The starting design is an 89-residue helical minibinder that rests against the strands and neighbouring loops of a hydrolase from an unclassified Fictibacillus.

The target, which may be one domain of the enzyme: MGLLKNGCGCNNAAAAAEENNCVGCACDQLRNLRVGTEIESILIKGKELEDLDDINFISFDSKTCCATFIARRNSDRVIFTLDCRKIDAIFFELED

The starting binder: MSNWDKEKLTKEVIEKLEENGITEDDFRKDPKRYGYVILGLLIKALDFKPEDGEISKFEKPIFDIASSKNITIEEIISEAIEIVKKAKA

Co-folded model of the target and the binder:
Amino acid sequence: MGLLKNGCGCNNAAAAAEENNCVGCACDQLRNLRVGTEIESILIKGKELEDLDDINFISFDSKTCCATFIARRNSDRVIFTLDCRKIDAIFFELED
Amino acid sequence: MSNWDKEKLTKEVIEKLEENGITEDDFRKDPKRYGYVILGLLIKALDFKPEDGEISKFEKPIFDIASSKNITIEEIISEAIEIVKKAKA
Repeated sequence: MGLLKNGCGCNNAAAAAEENNCVGCACDQLRNLRVGTEIESILIKGKELEDLDDINFISFDSKTCCATFIARRNSDRVIFTLDCRKIDAIFFELED
Repeated sequence: MSNWDKEKLTKEVIEKLEENGITEDDFRKDPKRYGYVILGLLIKALDFKPEDGEISKFEKPIFDIASSKNITIEEIISEAIEIVKKAKA
């Protein structure tokens, strides 16, 4: 009869943010990123997304973990959305 | 388009810019880029999916407006909304 009903780690009352956690370094970066931030490149599965210029951050949706960007692809403008949990790295443009 | 309320959309975009600390001075240092960012915010706020080449059609008119002298960010947003509205009509 020794069923121990104790609060394991899942009893953390301070974890009120677990509704949707968007876990990952890229997600943390995007969550606090300023709209219009210029991005040099994005890596997914260890590969740089190719043929994108002038990438600017538009929005982050913490409910879906989706980040939206606007960029130039070849001669056209595109808007695209990425799951931040699948982003391996974000390279930011440095301003002088 | 059933709810293209220009005043409400303009306010929404302005609030987003203000929440992100984007000032008139920031805009004046790089009006081309921020005109481009405003376009992205409008597309997101209107929740439509642009067709191939459609964004490029908005870019030049909005860039010209964003580079105009003596025009406020509010006026730029208002004019950008009209450009998108006319193109989607």

On binder helix 1, K16 and N20 meet the target loop around V35. Helix 3 reaches from that loop across the strands, placing L41 on target V35, V37 on target G36 and N56, and Y36 among target N56, I70, A71 and R77. On helix 4, I55 lies along target R77, V78 and I79, while E59 forms a salt bridge with R77.

All structures and effects here are computed by a model, without experimental confirmation. Each variant is made from the best design so far, called the baseline, and compared with it.

The first variant carries the binder swap I55D, and its predicted effect is strongly negative. Isoleucine covers target R77, V78 and I79, whereas with aspartate the model cannot place the binder reliably. A likely reason is that a short, charged side chain gives up nonpolar packing and is costly to bury against this strand.

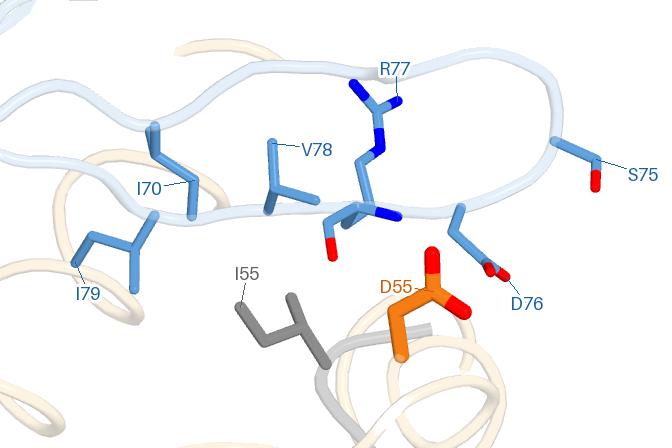
I55D, overlaid on the baseline pose, near target I70 and S75 to I79, with the old side chain gray, the new one orange and the target residues blue. Throughout, dashed lines are the polar contacts of just the one model drawn; some don't hold up in repeat predictions, and the text doesn't count them.

With N20L, the design is far less likely to bind, by the model. The asparagine rests on target R34 and V35 and hydrogen bonds to the backbone of V35, while the leucine variant has no dependable docking. Leucine is similar in size but its side chain cannot hydrogen bond, which suggests that this loop needs a polar partner as well as packing.

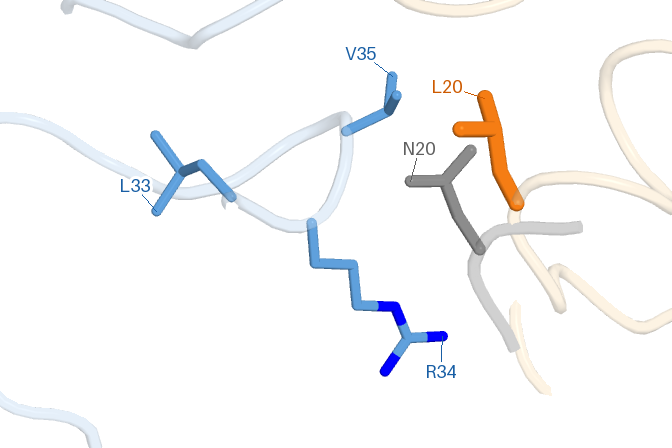
N20L beside target L33, R34 and V35.

Combining N20T with K44L has a negative predicted effect. Threonine still touches target V35 but loses the hydrogen bonds to the loop. Leucine settles against target I58 and T68, which the lysine only grazes, and elsewhere binder Y36 loses its hold on target A71. The added nonpolar contact apparently fails to repay these losses, although the two swaps cannot be judged separately.

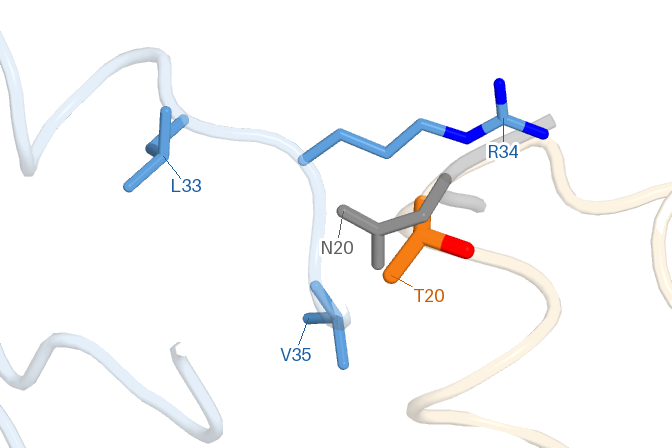
N20T with target L33, R34 and V35.

K44A alone makes the design less likely to bind in the model. The lysine lightly brushes target I58, S59 and T68, and alanine keeps no regular contact. Binder Y36 also loses contact with target I70 and A71. Both variants altered at position 44 thus disturb Y36, so a marginal residue may help to seat the rest of its helix.

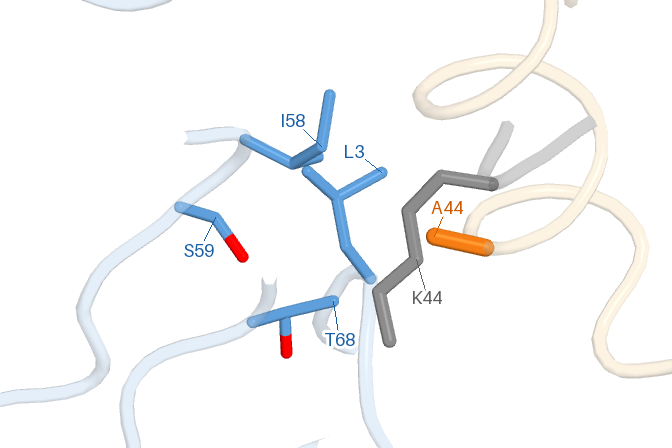
K44A near target L3, I58, S59 and T68.

For Y34W, the predicted effect is positive. Tyrosine hardly reaches target R34, but tryptophan lies against target V35 and G36. Glycine has no side chain and leaves its backbone open to a flat ring, which probably suits the broad indole. Y34W is carried forward in the new baseline.

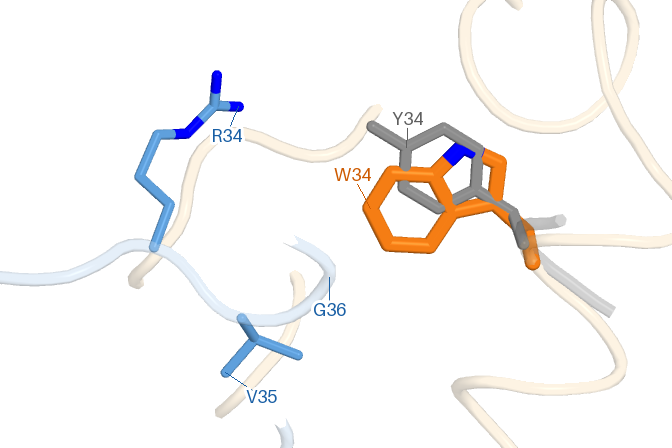
Y34W next to target R34, V35 and G36.

G40A leaves the predicted likelihood of binding about the same. The added methyl group turns a glancing approach to target I58 and I70 into packing, and binder K44 gains a hydrogen bond to target T68. However, binder R33 loses its hydrogen bond to target N56, and binder P50 leaves target I79. Gains and losses may cancel, and the baseline keeps glycine.

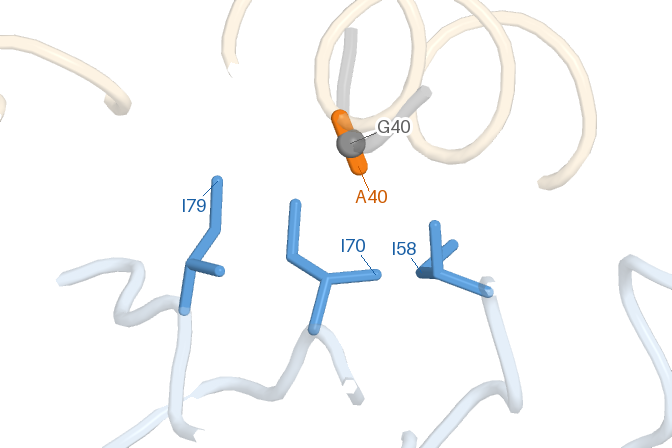
G40A facing target I58, I70 and I79.

A variant with K32D, G40L and K44F is much less likely to bind, according to the model. K32D should in principle relieve repulsion from target R77, but no reliable complex emerges. Binder G40 already sits close to target I58, I70 and I79, and K44 now rests on target T68, so leucine and phenylalanine may crowd the helix off the strands. No single swap can be blamed.

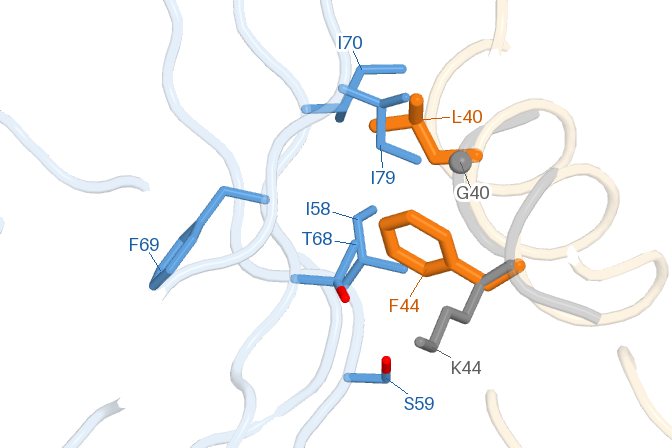
K44F and G40L, overlaid on the baseline pose, with target I58, S59, T68, F69, I70 and I79.

Together, S2P and S56K have a neutral predicted effect. Binder position 2 has no lasting contact with the target in either form. At position 56, the hydrogen bond moves from the backbone of target R77 to that of S75, and the backbone of binder G53 gains one to target D76. The new arrangement seems no better than the old, and neither swap is kept.

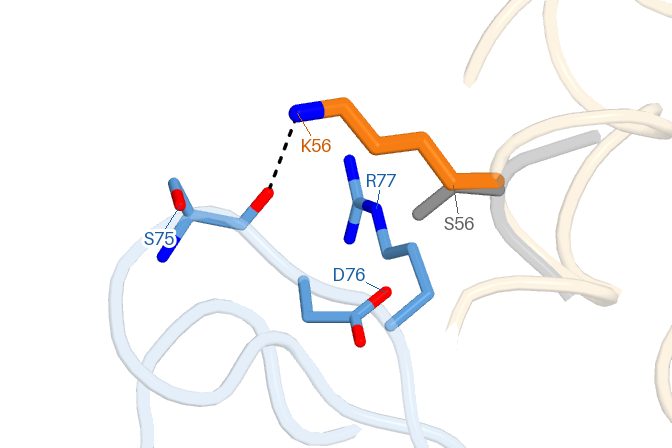
S56K alongside target S75, D76 and R77.

The swaps N20L, P50H and I55L produce a large negative effect in the prediction. They alter both ends of the interface, where binder N20 holds the target loop at V35 and binder P50 and I55 meet at target I79. The model finds no convincing placement. N20L is damaging enough alone to account for this, so the variant says little about the other two swaps.

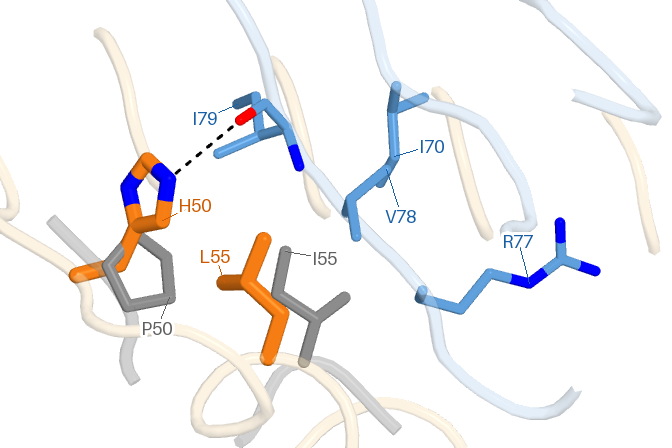
I55L and P50H near target I70, R77, V78 and I79.

When V37A, P50A and E59N are made together, the model finds binding far less likely. In the baseline, V37 fits against target G36 and N56, P50 touches target I79, and E59 pairs with target R77. The variant's position is uncertain. Trimming two nonpolar side chains while removing a charge plausibly takes away too much support, though the share of each is unknown.

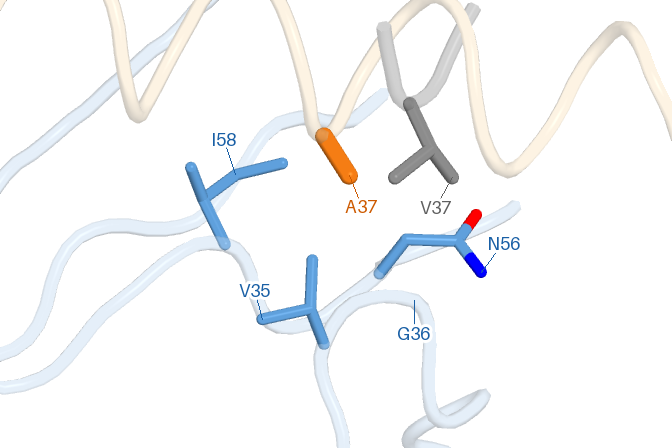
V37A with target V35, G36, N56 and I58.

The predicted effect of K16L with G53P is strongly negative. Leucine loses the lysine's contact with target V35, and proline loses the glycine's faint touch on target D76. The whole binder shifts, and its N20, V37 and I55 each give up some packing. Either the lost reach of lysine or a loop stiffened by proline could be responsible.

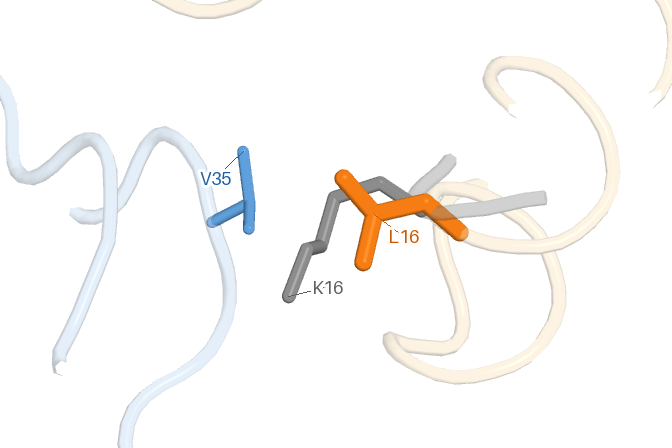
K16L beside target V35.

Making G21E, R33I and L41I leaves the design much less likely to bind, by the model, and without a dependable pose. Binder R33 has the most to lose, since in the baseline it hydrogen bonds to target G36 and N56 and forms a salt bridge with target E38. An isoleucine side chain can do neither. That is a plausible cause, but the swaps at G21, near target R34, and L41, on target V35, may contribute.

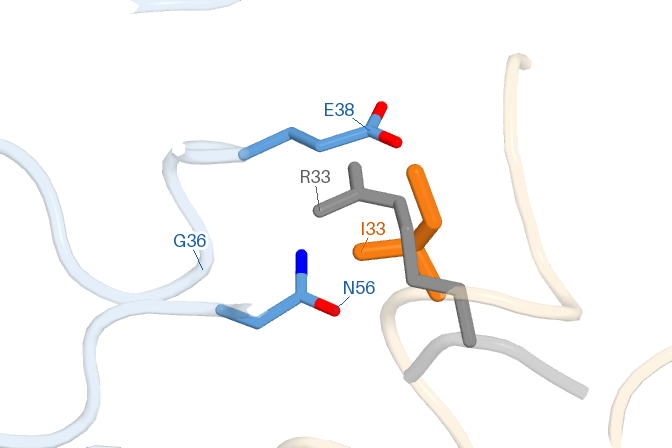
R33I near target G36, E38 and N56.

D30R paired with R33K makes the design more likely to bind, by the model. Aspartate 30 has no steady partner, whereas arginine forms a salt bridge with target E38. Lysine 33 preserves the existing bridge to E38 and the hydrogen bonds to target G36 and N56. Extra positive charge around the target's glutamate probably explains the gain, although neither swap is tested alone. Both join Y34W in the baseline.

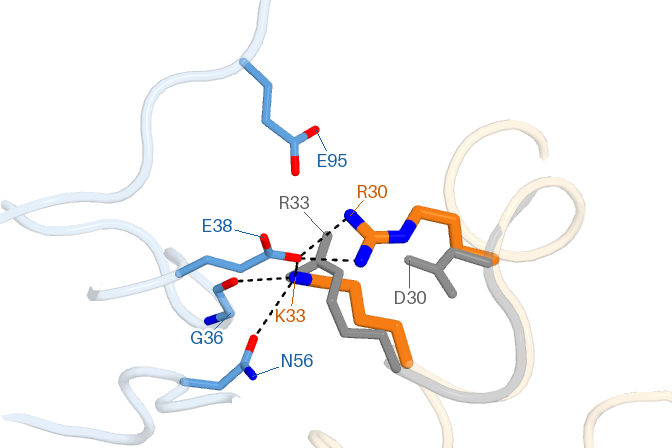
R33K and D30R with target G36, E38, N56 and E95.

Y36F has essentially no predicted effect. Phenylalanine loses the tyrosine's hydrogen bonds to target D54, I70, A71 and R77, along with its contact with target N56, but the ring stays against I70, A71 and R77. Ring packing therefore seems to be what counts, perhaps because the hydrogen bonds only replace those otherwise made with water. The baseline is unchanged.

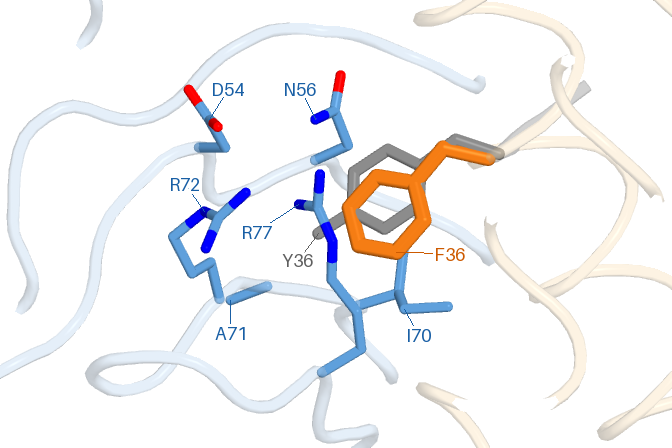
Y36F among target D54, N56, I70, A71, R72 and R77.

For Y36F combined with D52K and S56R, the predicted effect is positive. The phenyl ring lies against target I70, A71, R72 and R77. Binder K52 just reaches target D76, and binder R56 hydrogen bonds to the backbone of target S75 instead of R77. A more positive surface near the acidic D76 may help. Because Y36F alone is neutral, and S56K makes the same backbone contact without evident benefit, the credit belongs to the combination. All three swaps enter the baseline.

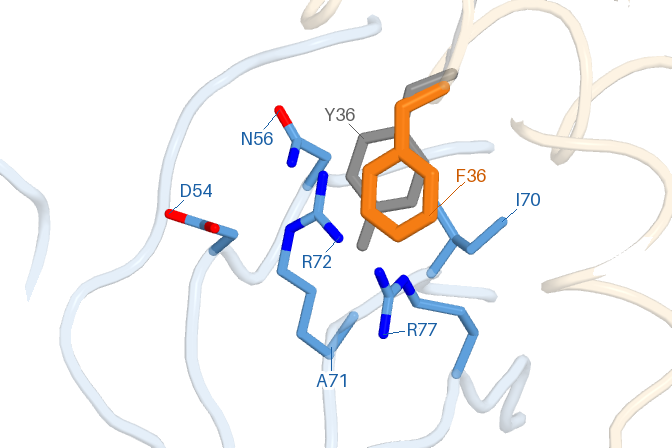
Y36F in the combined variant, with target D54, N56, I70, A71, R72 and R77.

Adding G40A and F58M makes modelled binding far less likely. Alanine presses on target I58, I70 and I79, while binder position 58 makes no regular target contact before or after. Binder K33 loses its hydrogen bond to target N56, and binder F36 and V37 lose contact with target A71 and G36, respectively. Since G40A is neutral on an earlier baseline, the contacts do not fully explain so large a drop. Methionine may disturb the binder's own packing, or this baseline may tolerate alanine less well.

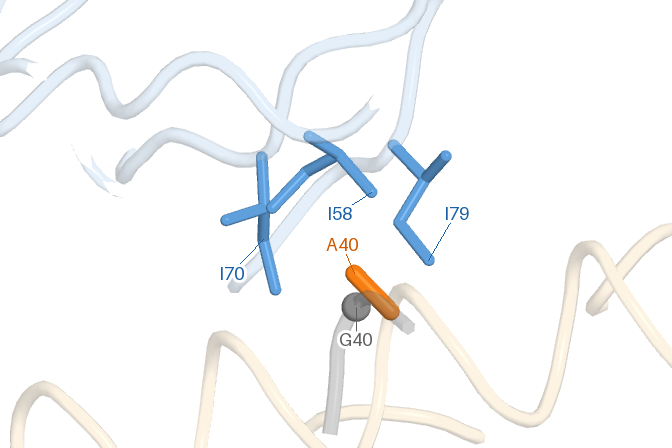
G40A opposite target I58, I70 and I79.

The pair V37F and F63N has a strongly negative predicted effect, and the model settles on no clear complex. Valine fits against target G36 and N56, where a phenyl ring may be too large. Binder F63 only skims target R72, but replacing it with a polar residue could unsettle helix 4. The variant does not distinguish these explanations.

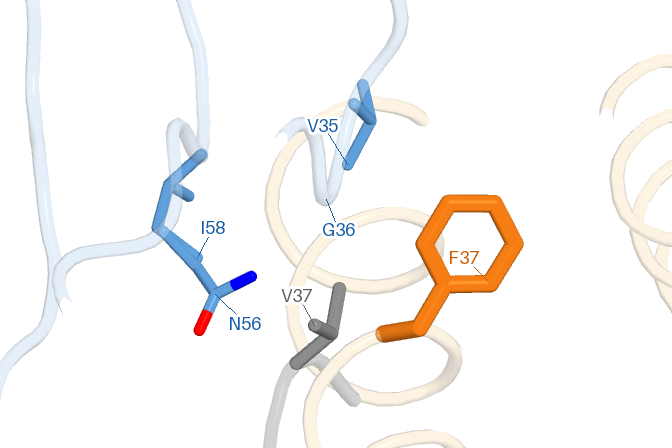
V37F beside target V35, G36, N56 and I58.

With I65L, the design is about as likely to bind as before, by the model. Neither side chain makes sustained contact with the target, and exchanging similar nonpolar residues presumably leaves helix 4 intact. The swap is not kept.

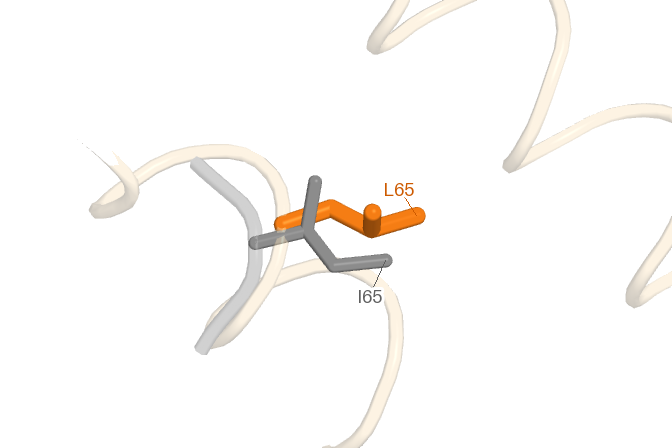
I65L, with no target residue close enough to be drawn.

The best design overall carries D30R, R33K, Y34W, Y36F, D52K and S56R. By the model, it is far more likely to bind than the starting design, and its interface is predicted with confidence.

Its sequence is: MSNWDKEKLTKEVIEKLEENGITEDDFRKRPKKWGFVILGLLIKALDFKPEKGEIRKFEKPIFDIASSKNITIEEIISEAIEIVKKAKA

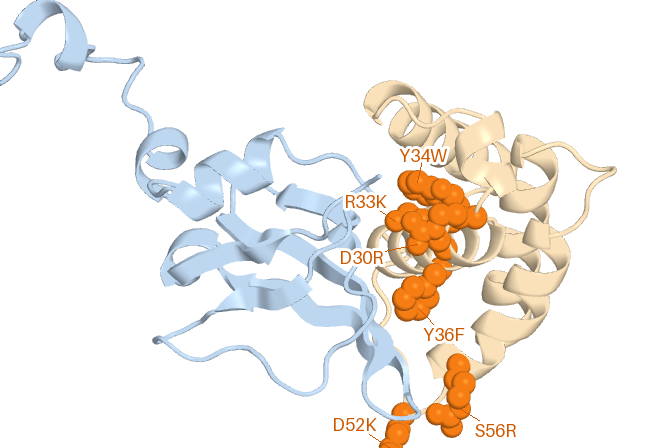
The whole final complex, with the target pale blue, the binder pale orange and the side chains that differ from the start as orange spheres.

The predictions favor a binder that holds both the target loop from R34 to E38 and the target strand from R77 to I79. At the loop, they favor a hydrogen-bonding asparagine at binder position 20, a broad aromatic ring at 34 and a compact valine at 37, with K16 and L41 resting on target V35. Positive side chains at binder positions 30 and 33 complement target E38.

Across the strands, the favored binder has an aromatic ring at 36, with or without a hydroxyl, and a nonpolar isoleucine at 55, supported by I43 and P50 on target I79. It keeps glycine at 40 and lysine at 44. Its E59 pairs with target R72 and R77, and positive residues at 52 and 56 face target S75 and D76, though these charge preferences rest on combined swaps.

The clearest things to avoid, by the model, are aspartate at binder position 55, leucine at 20 and alanine at 44. Combined variants also caution against bulk at 37 or 40, a nonpolar residue at 33 and proline at 53. Added contact is not enough by itself, and the favored swaps extend the interface while leaving its main anchors in place.